The target is a bacterial 6,7-dimethyl-8-ribityllumazine synthase.

Target sequence: MKDEVRIVSEEELHICIVISTFYKNISERQLENASTILIDKLGVKKSQLRVVECLGSLELPYLINSVCKKFKPDGVVALGCIIEGETSHYEVISNAIFDKLIQISINHDTPITSAVLTVKNQSQAEERSNGGVKDRAIEAALSLVNLINLKKEF

Starting binder sequence: QLEEAIEEAAEQFKKIAEETDNEPIKKIAKAAAKILEEMGKKGDFSPLLFRVLMKREIDKALKESENGEFTEEDANNLLQGVNKLVAQLKKAQ

Co-folded model of the target and the binder:
Amino acid sequence: MKDEVRIVSEEELHICIVISTFYKNISERQLENASTILIDKLGVKKSQLRVVECLGSLELPYLINSVCKKFKPDGVVALGCIIEGETSHYEVISNAIFDKLIQISINHDTPITSAVLTVKNQSQAEERSNGGVKDRAIEAALSLVNLINLKKEF
Amino acid sequence: QLEEAIEEAAEQFKKIAEETDNEPIKKIAKAAAKILEEMGKKGDFSPLLFRVLMKREIDKALKESENGEFTEEDANNLLQGVNKLVAQLKKAQ
């Protein structure tokens, strides 16, 4: 019912998915869910997707900035998962990542949406990556295509 | 080396498609070969994306099976084979 967002044009759009694979099973599910929505619902072709991996979530801002510089994509989806440890460093790391992704998006004039999960435990990570209503990768893919379409109007 | 490994894998899937009598497996093998060839031509092959695309094909075949010709056991065996190939291609990178 809320999937009225579509790629309006069949231009040679390029979408980069940059994914942290520290929590491998979560990351693979995120990629599957985002790719499925992009391909099956939003009209993105397999040939329009580029997937770039990194090991940890702290590497995402550097890698996404490099991707924007090198490939000039029409949009980026960031995927990953940060599970809260018993220390407060989790919040600092999470906030730093999100602040930098916003900066990179503005600096490159490139839509960047994020489904980097910041959760307290494995159960929450699974709930937010299971393809259901709380799936952040689906939300990020929908939001990215909407931003790409809106950008064409400016 | 990676390009050669991708081409070899694609040819192996084409051979499987020619030799199997199981229509779902034939269709999956054809899709695998096509995906490997298309992604190999781009020059930035992603083993993880390949795994995702293959899982989509296997799940579709399982959903479309009408008379048990393709079972959950068949799907799991194919996914294990895909995972082994993905590991090999990652090492070639």

All structures here are predicted, and every verdict on binding is computed from them rather than measured.

Is R51->Y likely to be harmful to binding?

Prediction: Yes, likely very harmful. In the starting design, R51 on the binder's third helix forms a salt bridge with target E28, although it also lies near the positive charge of target K24. Tyrosine removes both the attraction and the repulsion, and the variant cannot be placed on the target with confidence. This suggests that the bridge to E28 is worth more here than relief from K24. The starting design remains the current lead.

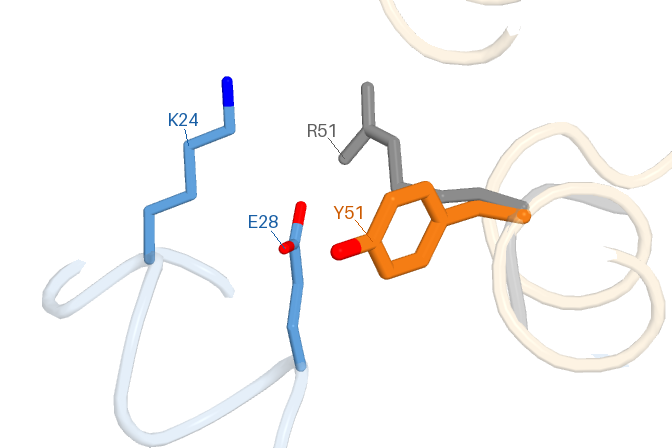
R51->Y overlaid on the earlier design's pose near target K24 and E28, with the old side chain in gray, the new one in orange and target residues in blue. Each close-up shows one of several predicted models, with close polar atoms joined by dashes; the text follows the consensus of the predictions, so the two can differ.

Would you classify the R56->H variant as affinity-enhancing, affinity-reducing, or neutral toward the target?

Prediction: Neutral. Binder R56, farther along the third helix, rests against target D40 and forms a salt bridge with it, while sitting close to the like charge of target K46. The shorter, mostly uncharged histidine hydrogen-bonds to D40 and lies against both that residue and target T36. The new contacts and the loss of repulsion plausibly make up for the missing bridge. The edit is not kept.

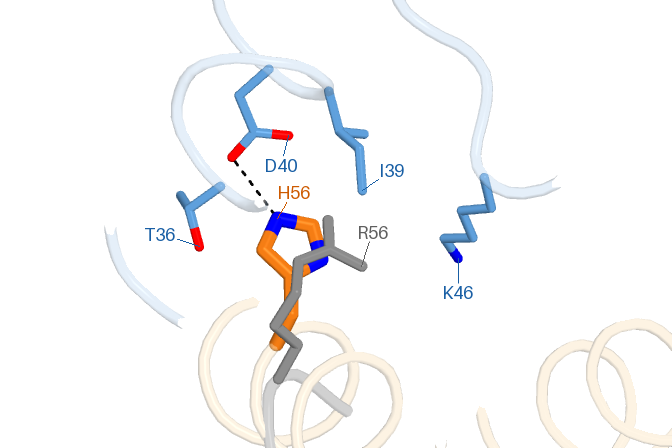
R56->H with target T36, I39, D40 and K46.

Does D44->H compromise binding relative to the current lead?

Prediction: No, it is an improvement. Binder D44 sits in the loop between the second and third helices and makes a salt bridge with target R50. Histidine instead lays its ring against R50 and hydrogen-bonds to the backbone of target S47.

The effects spread beyond the loop. Binder E38 gains a hydrogen bond to the backbone of target K46 and touches both K46 and S47. Binder K55 loses its contact and salt bridge with target E32, and binder R56 is no longer near target K46. The closer fit around the loop and second helix appears to outweigh the lost bridges, and this variant becomes the current lead.

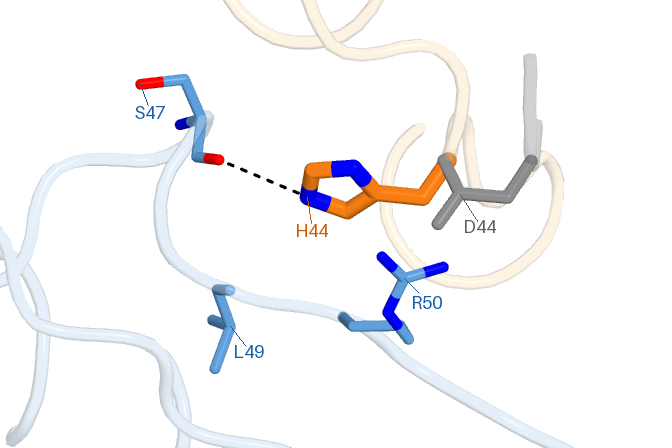
D44->H with target S47, L49 and R50.

Is R56->Q likely to harm binding?

Prediction: Yes, likely very harmful. In the current lead, binder R56 hydrogen-bonds to target T36 and pairs with target D40. With glutamine, no reliable binding pose emerges. Lost charge cannot be the whole explanation, since histidine is tolerated in the starting design. Perhaps a flat ring supplies compensating contact that a flexible amide does not. Arginine stays.

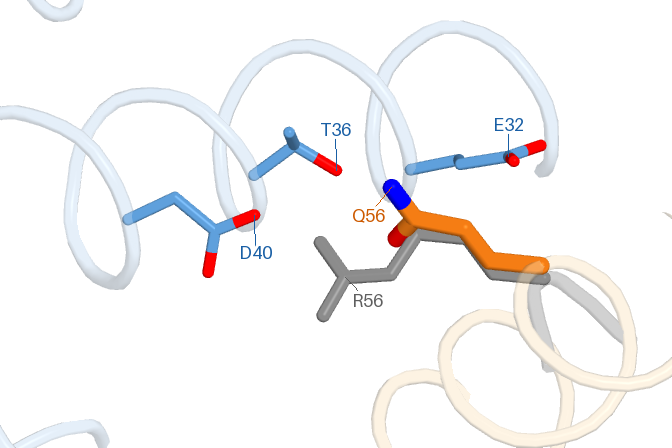
R56->Q overlaid on the earlier design's pose, with target E32, T36 and D40.

Is the K30->E + L48->M + R51->Y variant affinity-enhancing, affinity-reducing, or neutral?

Prediction: Strongly affinity-reducing. Binder K30, on the second helix, has no lasting contact with the target. Binder L48, early in the third helix, nestles against target E28, L31 and E53, and binder R51 bridges to E28. The variant has no dependable pose, so its new contacts cannot be read. The tyrosine is a reasonable suspect, given its effect on the starting design, but the three edits cannot be separated here. None is carried forward.

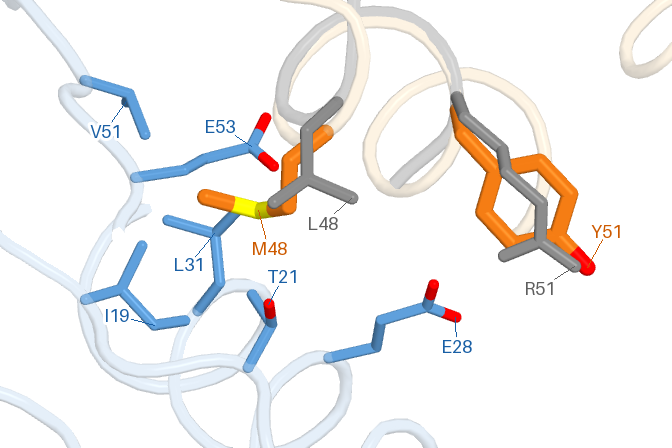
L48->M and R51->Y overlaid on the earlier design's pose, with target I19, T21, E28, L31, V51 and E53.

Does R51->E compromise binding relative to the current lead?

Prediction: Yes, it compromises it severely. The edit replaces the binder's positive partner for target E28 with a negative one, and the complex can no longer be modelled with confidence. Turning a salt bridge into a repulsion is the likely cause, especially on a target helix that also carries the acidic E32. The lead is unchanged.

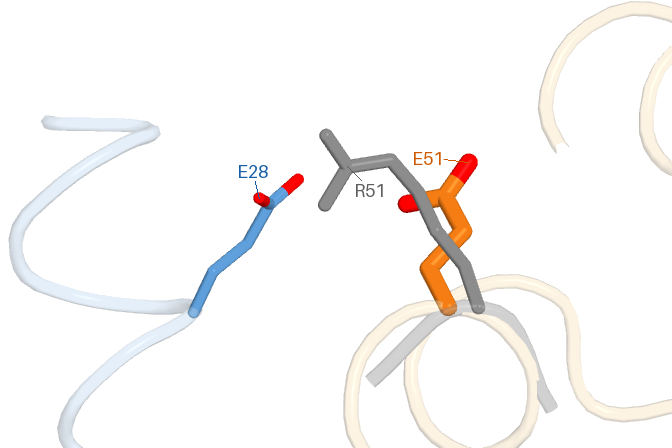
R51->E overlaid on the earlier design's pose, with target E28.

Is K55->R likely to be harmful to binding?

Prediction: No, likely neutral. In the current lead, binder K55 on the third helix makes no consistent contact with the target, and neither does the arginine that replaces it. Small shifts occur elsewhere. Binder H44 gains a hydrogen bond to the backbone of target L49, and binder V52 reaches target E28. Against that, binder R51 moves near the like charge of target K24, and binder E38 leaves target S47. These changes seem to balance, and the edit is not adopted.

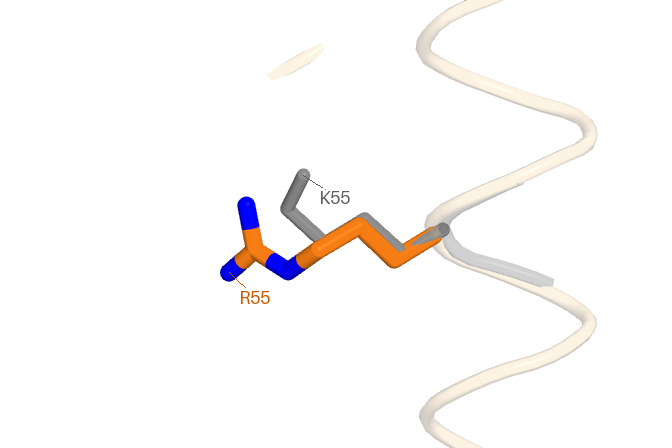
K55->R, with no target residue near enough to be drawn.

How would you classify K42->F + S46->P + L53->K: affinity-enhancing, affinity-reducing, or neutral?

Prediction: Strongly affinity-reducing. Binder K42, at the end of the second helix, only grazes target S47. Binder S46 in the loop touches target V51, and binder L53 on the third helix lies against target K46. With all three replaced, the binder finds no convincing position on the target. Phenylalanine adds a bulky ring, proline restricts the loop, and lysine would bring a positive charge next to target K46. Any of these could contribute, and all three edits are dropped.

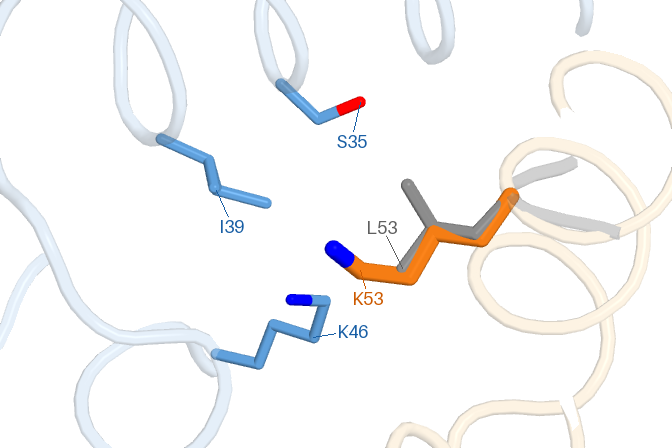
L53->K overlaid on the earlier design's pose, with target S35, I39 and K46.

Does K42->G compromise binding relative to the current lead?

Prediction: No, it is an improvement. Like the lysine, glycine at binder position 42 makes only glancing contact with target S47, so the local contacts do not explain the gain. Farther away, binder V52 picks up target E28 and binder R56 picks up target E32, while binder E38 and H44 give up their contacts with S47. Removing a side chain and freeing the backbone at the helix end may let the third helix settle more closely on the target. This variant, which also carries H44, becomes the current lead.

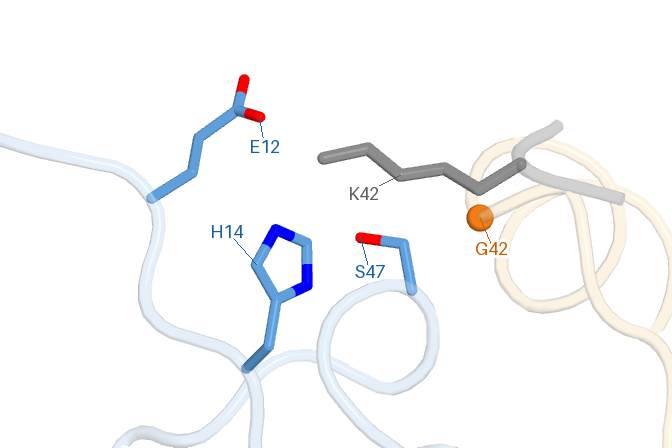
K42->G with target E12, H14 and S47.

Is I35->H + M39->F + R56->E likely to harm binding?

Prediction: Yes, likely very harmful. Binder I35 and M39, both on the second helix, lie against target K46, and their replacements do the same. The clearer change is at binder position 56. Arginine touches target E32, hydrogen-bonds to T36 and bridges to D40, whereas glutamate loses the last two interactions and holds a negative charge against E32. Binder E38 also loses its packing against target K46, and binder L49 parts from target V51. The charge reversal is a plausible cause, though it is not tested alone. The lead stays as it is.

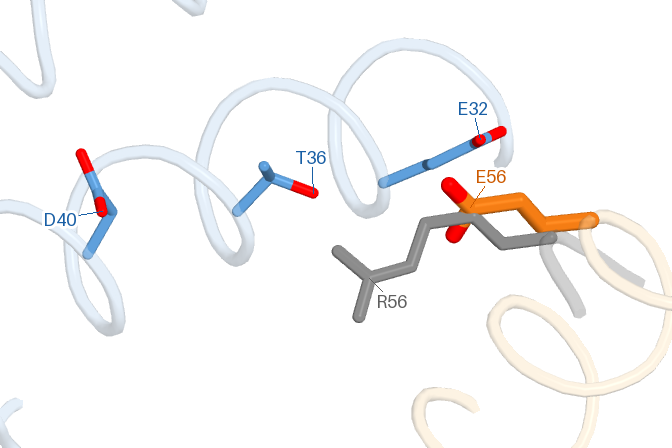
R56->E with target E32, T36 and D40.

Would you call the V52->A variant affinity-enhancing, affinity-reducing, or neutral?

Prediction: Affinity-reducing. Binder V52 on the third helix fits against target E28, L31 and E32. Alanine still touches L31 and E32 but no longer reaches E28. Three other binder contacts disappear as well: L48 with target E28, L49 with target L31, and M39 with target K46. Binder R51 and K55 gain packing against target E28 and E32 respectively, but binder D59 also moves near the like charge of E32. Valine's two extra methyl groups probably help hold this nonpolar patch together, and valine is retained.

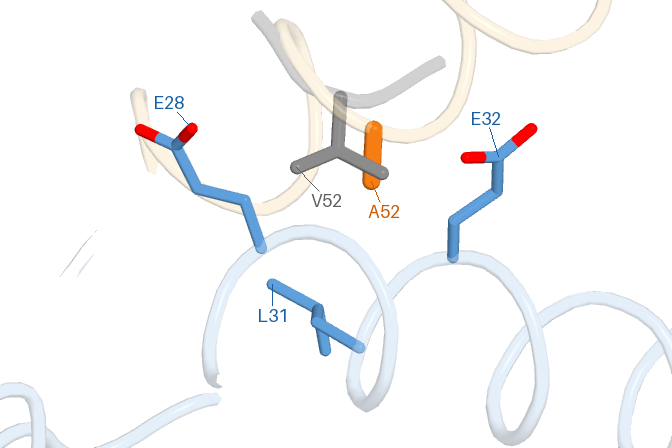
V52->A with target E28, L31 and E32.

Does S46->F compromise binding relative to the current lead?

Prediction: Yes, it compromises it severely. The small serine in the binder's loop touches target V51. Phenylalanine touches both V51 and R50 on that target strand, and binder L48 gains contact with target I19, while binder M39 loses target K46. The contacts alone do not account for so large a drop. The ring may be too bulky for the site, or the loop may depend on serine for its shape. The edit is discarded.

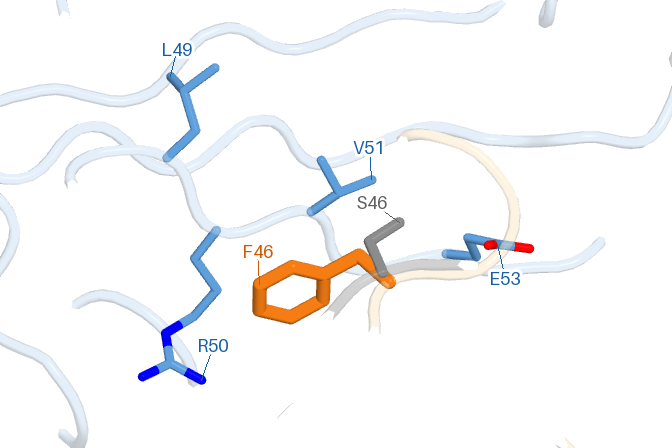
S46->F with target L49, R50, V51 and E53.

Is R56->H likely to be harmful now that the lead carries G42 and H44?

Prediction: No, likely neutral. Binder R56 touches target E32, hydrogen-bonds to T36 and pairs with D40. Histidine gives up D40, hydrogen-bonds to E32 and rests against E32 and T36, while binder D59 drifts toward the like charge of E32. As in the starting design, the ring appears to compensate for the bridge, although its hydrogen-bond partner is different. The lead keeps R56.

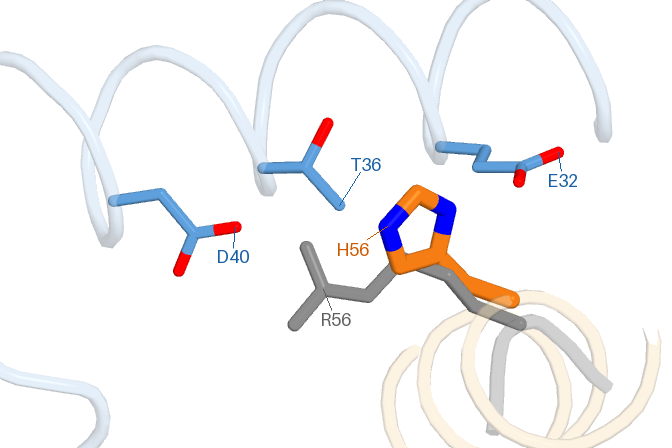
R56->H with target E32, T36 and D40.

Is the G42->Y variant affinity-enhancing, affinity-reducing, or neutral toward the target?

Prediction: Affinity-reducing. Binder G42 just brushes target S47, whereas tyrosine packs against it, so the extra contact brings no benefit. Glycine now comes out ahead of both lysine and tyrosine, which suggests that room or backbone freedom matters more at this helix end than touching S47. Glycine stays.

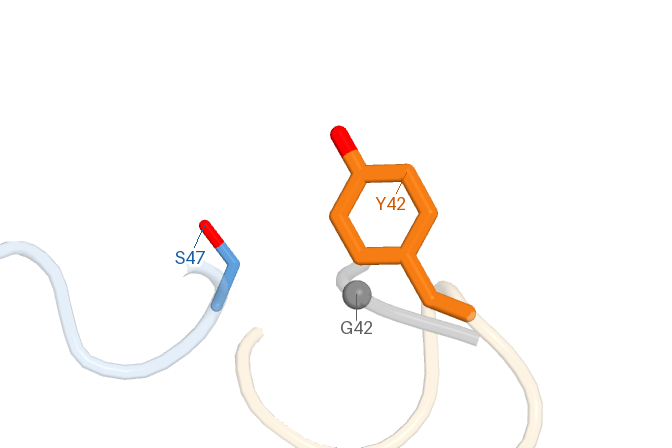
G42->Y with target S47.

Does R51->Y + K55->R + R56->H compromise binding relative to the current lead?

Prediction: No, it is an improvement. Binder Y51 gives up the arginine's salt bridge with target E28 and packs against that residue instead. One helical turn along, where binder K55 has no stable contact, R55 now bridges to both target E28 and E32, despite the nearby positive charge of target R29. Binder H56 trades the bridge to target D40 for a hydrogen bond to E32 and packing against E32 and T36. Binder L48 loses its contact with E28.

Tried singly on this or earlier leads, the tyrosine is predicted to be very harmful and the other two edits neutral. A likely reading is that they cooperate: R55 takes over the pairing with E28, which leaves position 51 free to carry a ring. All three are carried into the new lead.

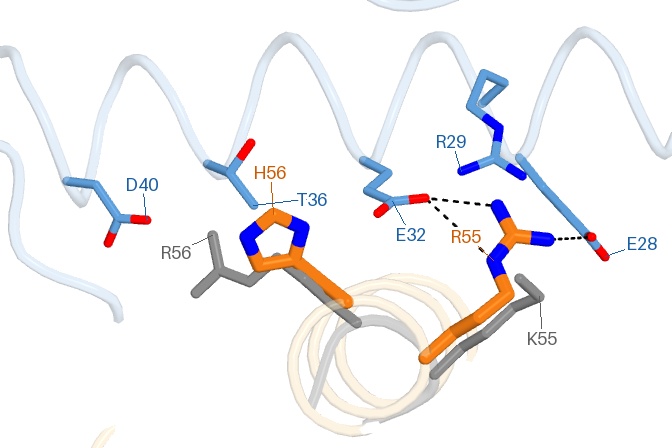
R56->H and K55->R with target E28, R29, E32, T36 and D40.

Is R55->G likely to be harmful to binding?

Prediction: Yes, likely very harmful. Glycine removes the binder's salt bridges to target E28 and E32, and no trustworthy pose remains. With tyrosine at binder position 51, neither acid is left with its arginine partner, which fits the idea that R55 has taken on that role. Glycine may also destabilize the middle of the helix. The lead keeps R55.

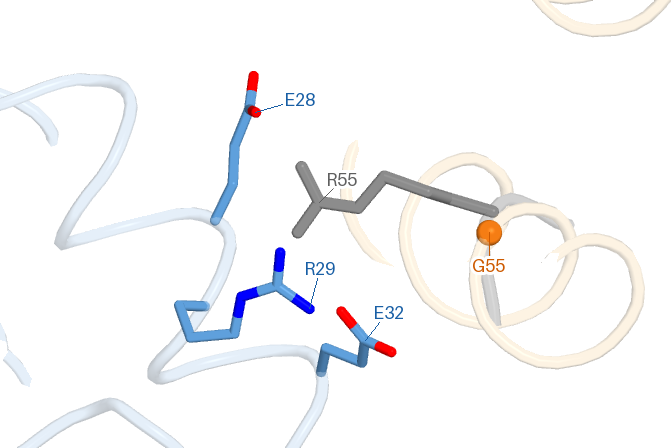
R55->G overlaid on the earlier design's pose, with target E28, R29 and E32.

How would you classify V52->E + R55->Q + D59->S: affinity-enhancing, affinity-reducing, or neutral?

Prediction: Strongly affinity-reducing. Binder V52 sits against target E28, L31 and E32, binder R55 bridges the two acids, and binder D59 lies near the like charge of E32. The variant cannot be positioned reliably. Serine should ease the repulsion at position 59, but glutamate brings a negative charge into a nonpolar contact flanked by acids, and glutamine cannot form salt bridges. The share of each edit is unknown, and none is kept.

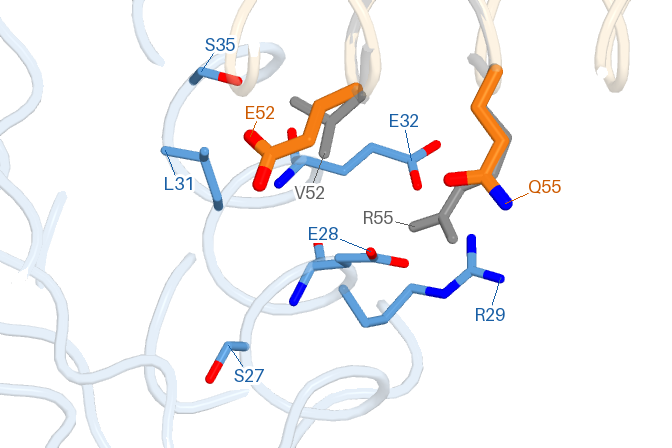
V52->E and R55->Q overlaid on the earlier design's pose, with target S27, E28, R29, L31, E32 and S35.

The best design overall carries K42->G + D44->H + R51->Y + K55->R + R56->H. Its interface is modelled with confidence, and it is predicted to bind far better than the starting design.

Final binder sequence: QLEEAIEEAAEQFKKIAEETDNEPIKKIAKAAAKILEEMGKGGHFSPLLFYVLMRHEIDKALKESENGEFTEEDANNLLQGVNKLVAQLKKAQ

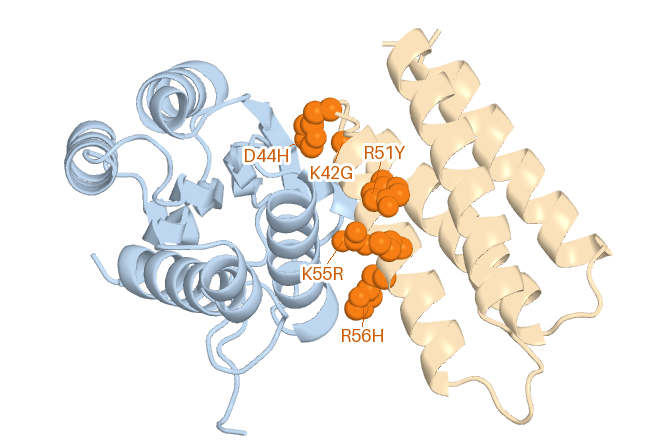
The whole final complex, with the target in pale blue, the binder in pale orange and the side chains that differ from the start as orange spheres.

The predictions favor a binder whose third helix supplies a positive partner for target E28, ideally one that also reaches E32. Arginine at binder position 55 does this in the best design, and tyrosine at 51 is favored only in the company of R55 and H56. Without them, position 51 does best as arginine. At binder position 56, arginine or histidine suits the stretch from target E32 to D40, while glutamine does not.

Beside these charges, the modelled interface rests on nonpolar side chains. Binder L48, L49 and V52 gather around target L31, with valine preferred to alanine at 52, and binder I35 and L53 lie against target K46, which also pairs with binder E38. Around the binder's loop, the predictions favor glycine at 42, a histidine at 44 that meets target R50 and the backbone of target L49, and serine over phenylalanine at 46, against target V51. They disfavor new acidic side chains facing the target's acidic helix, leaving E28 without a positive partner, and bulky rings at binder positions 42 and 46, even where those rings add contact.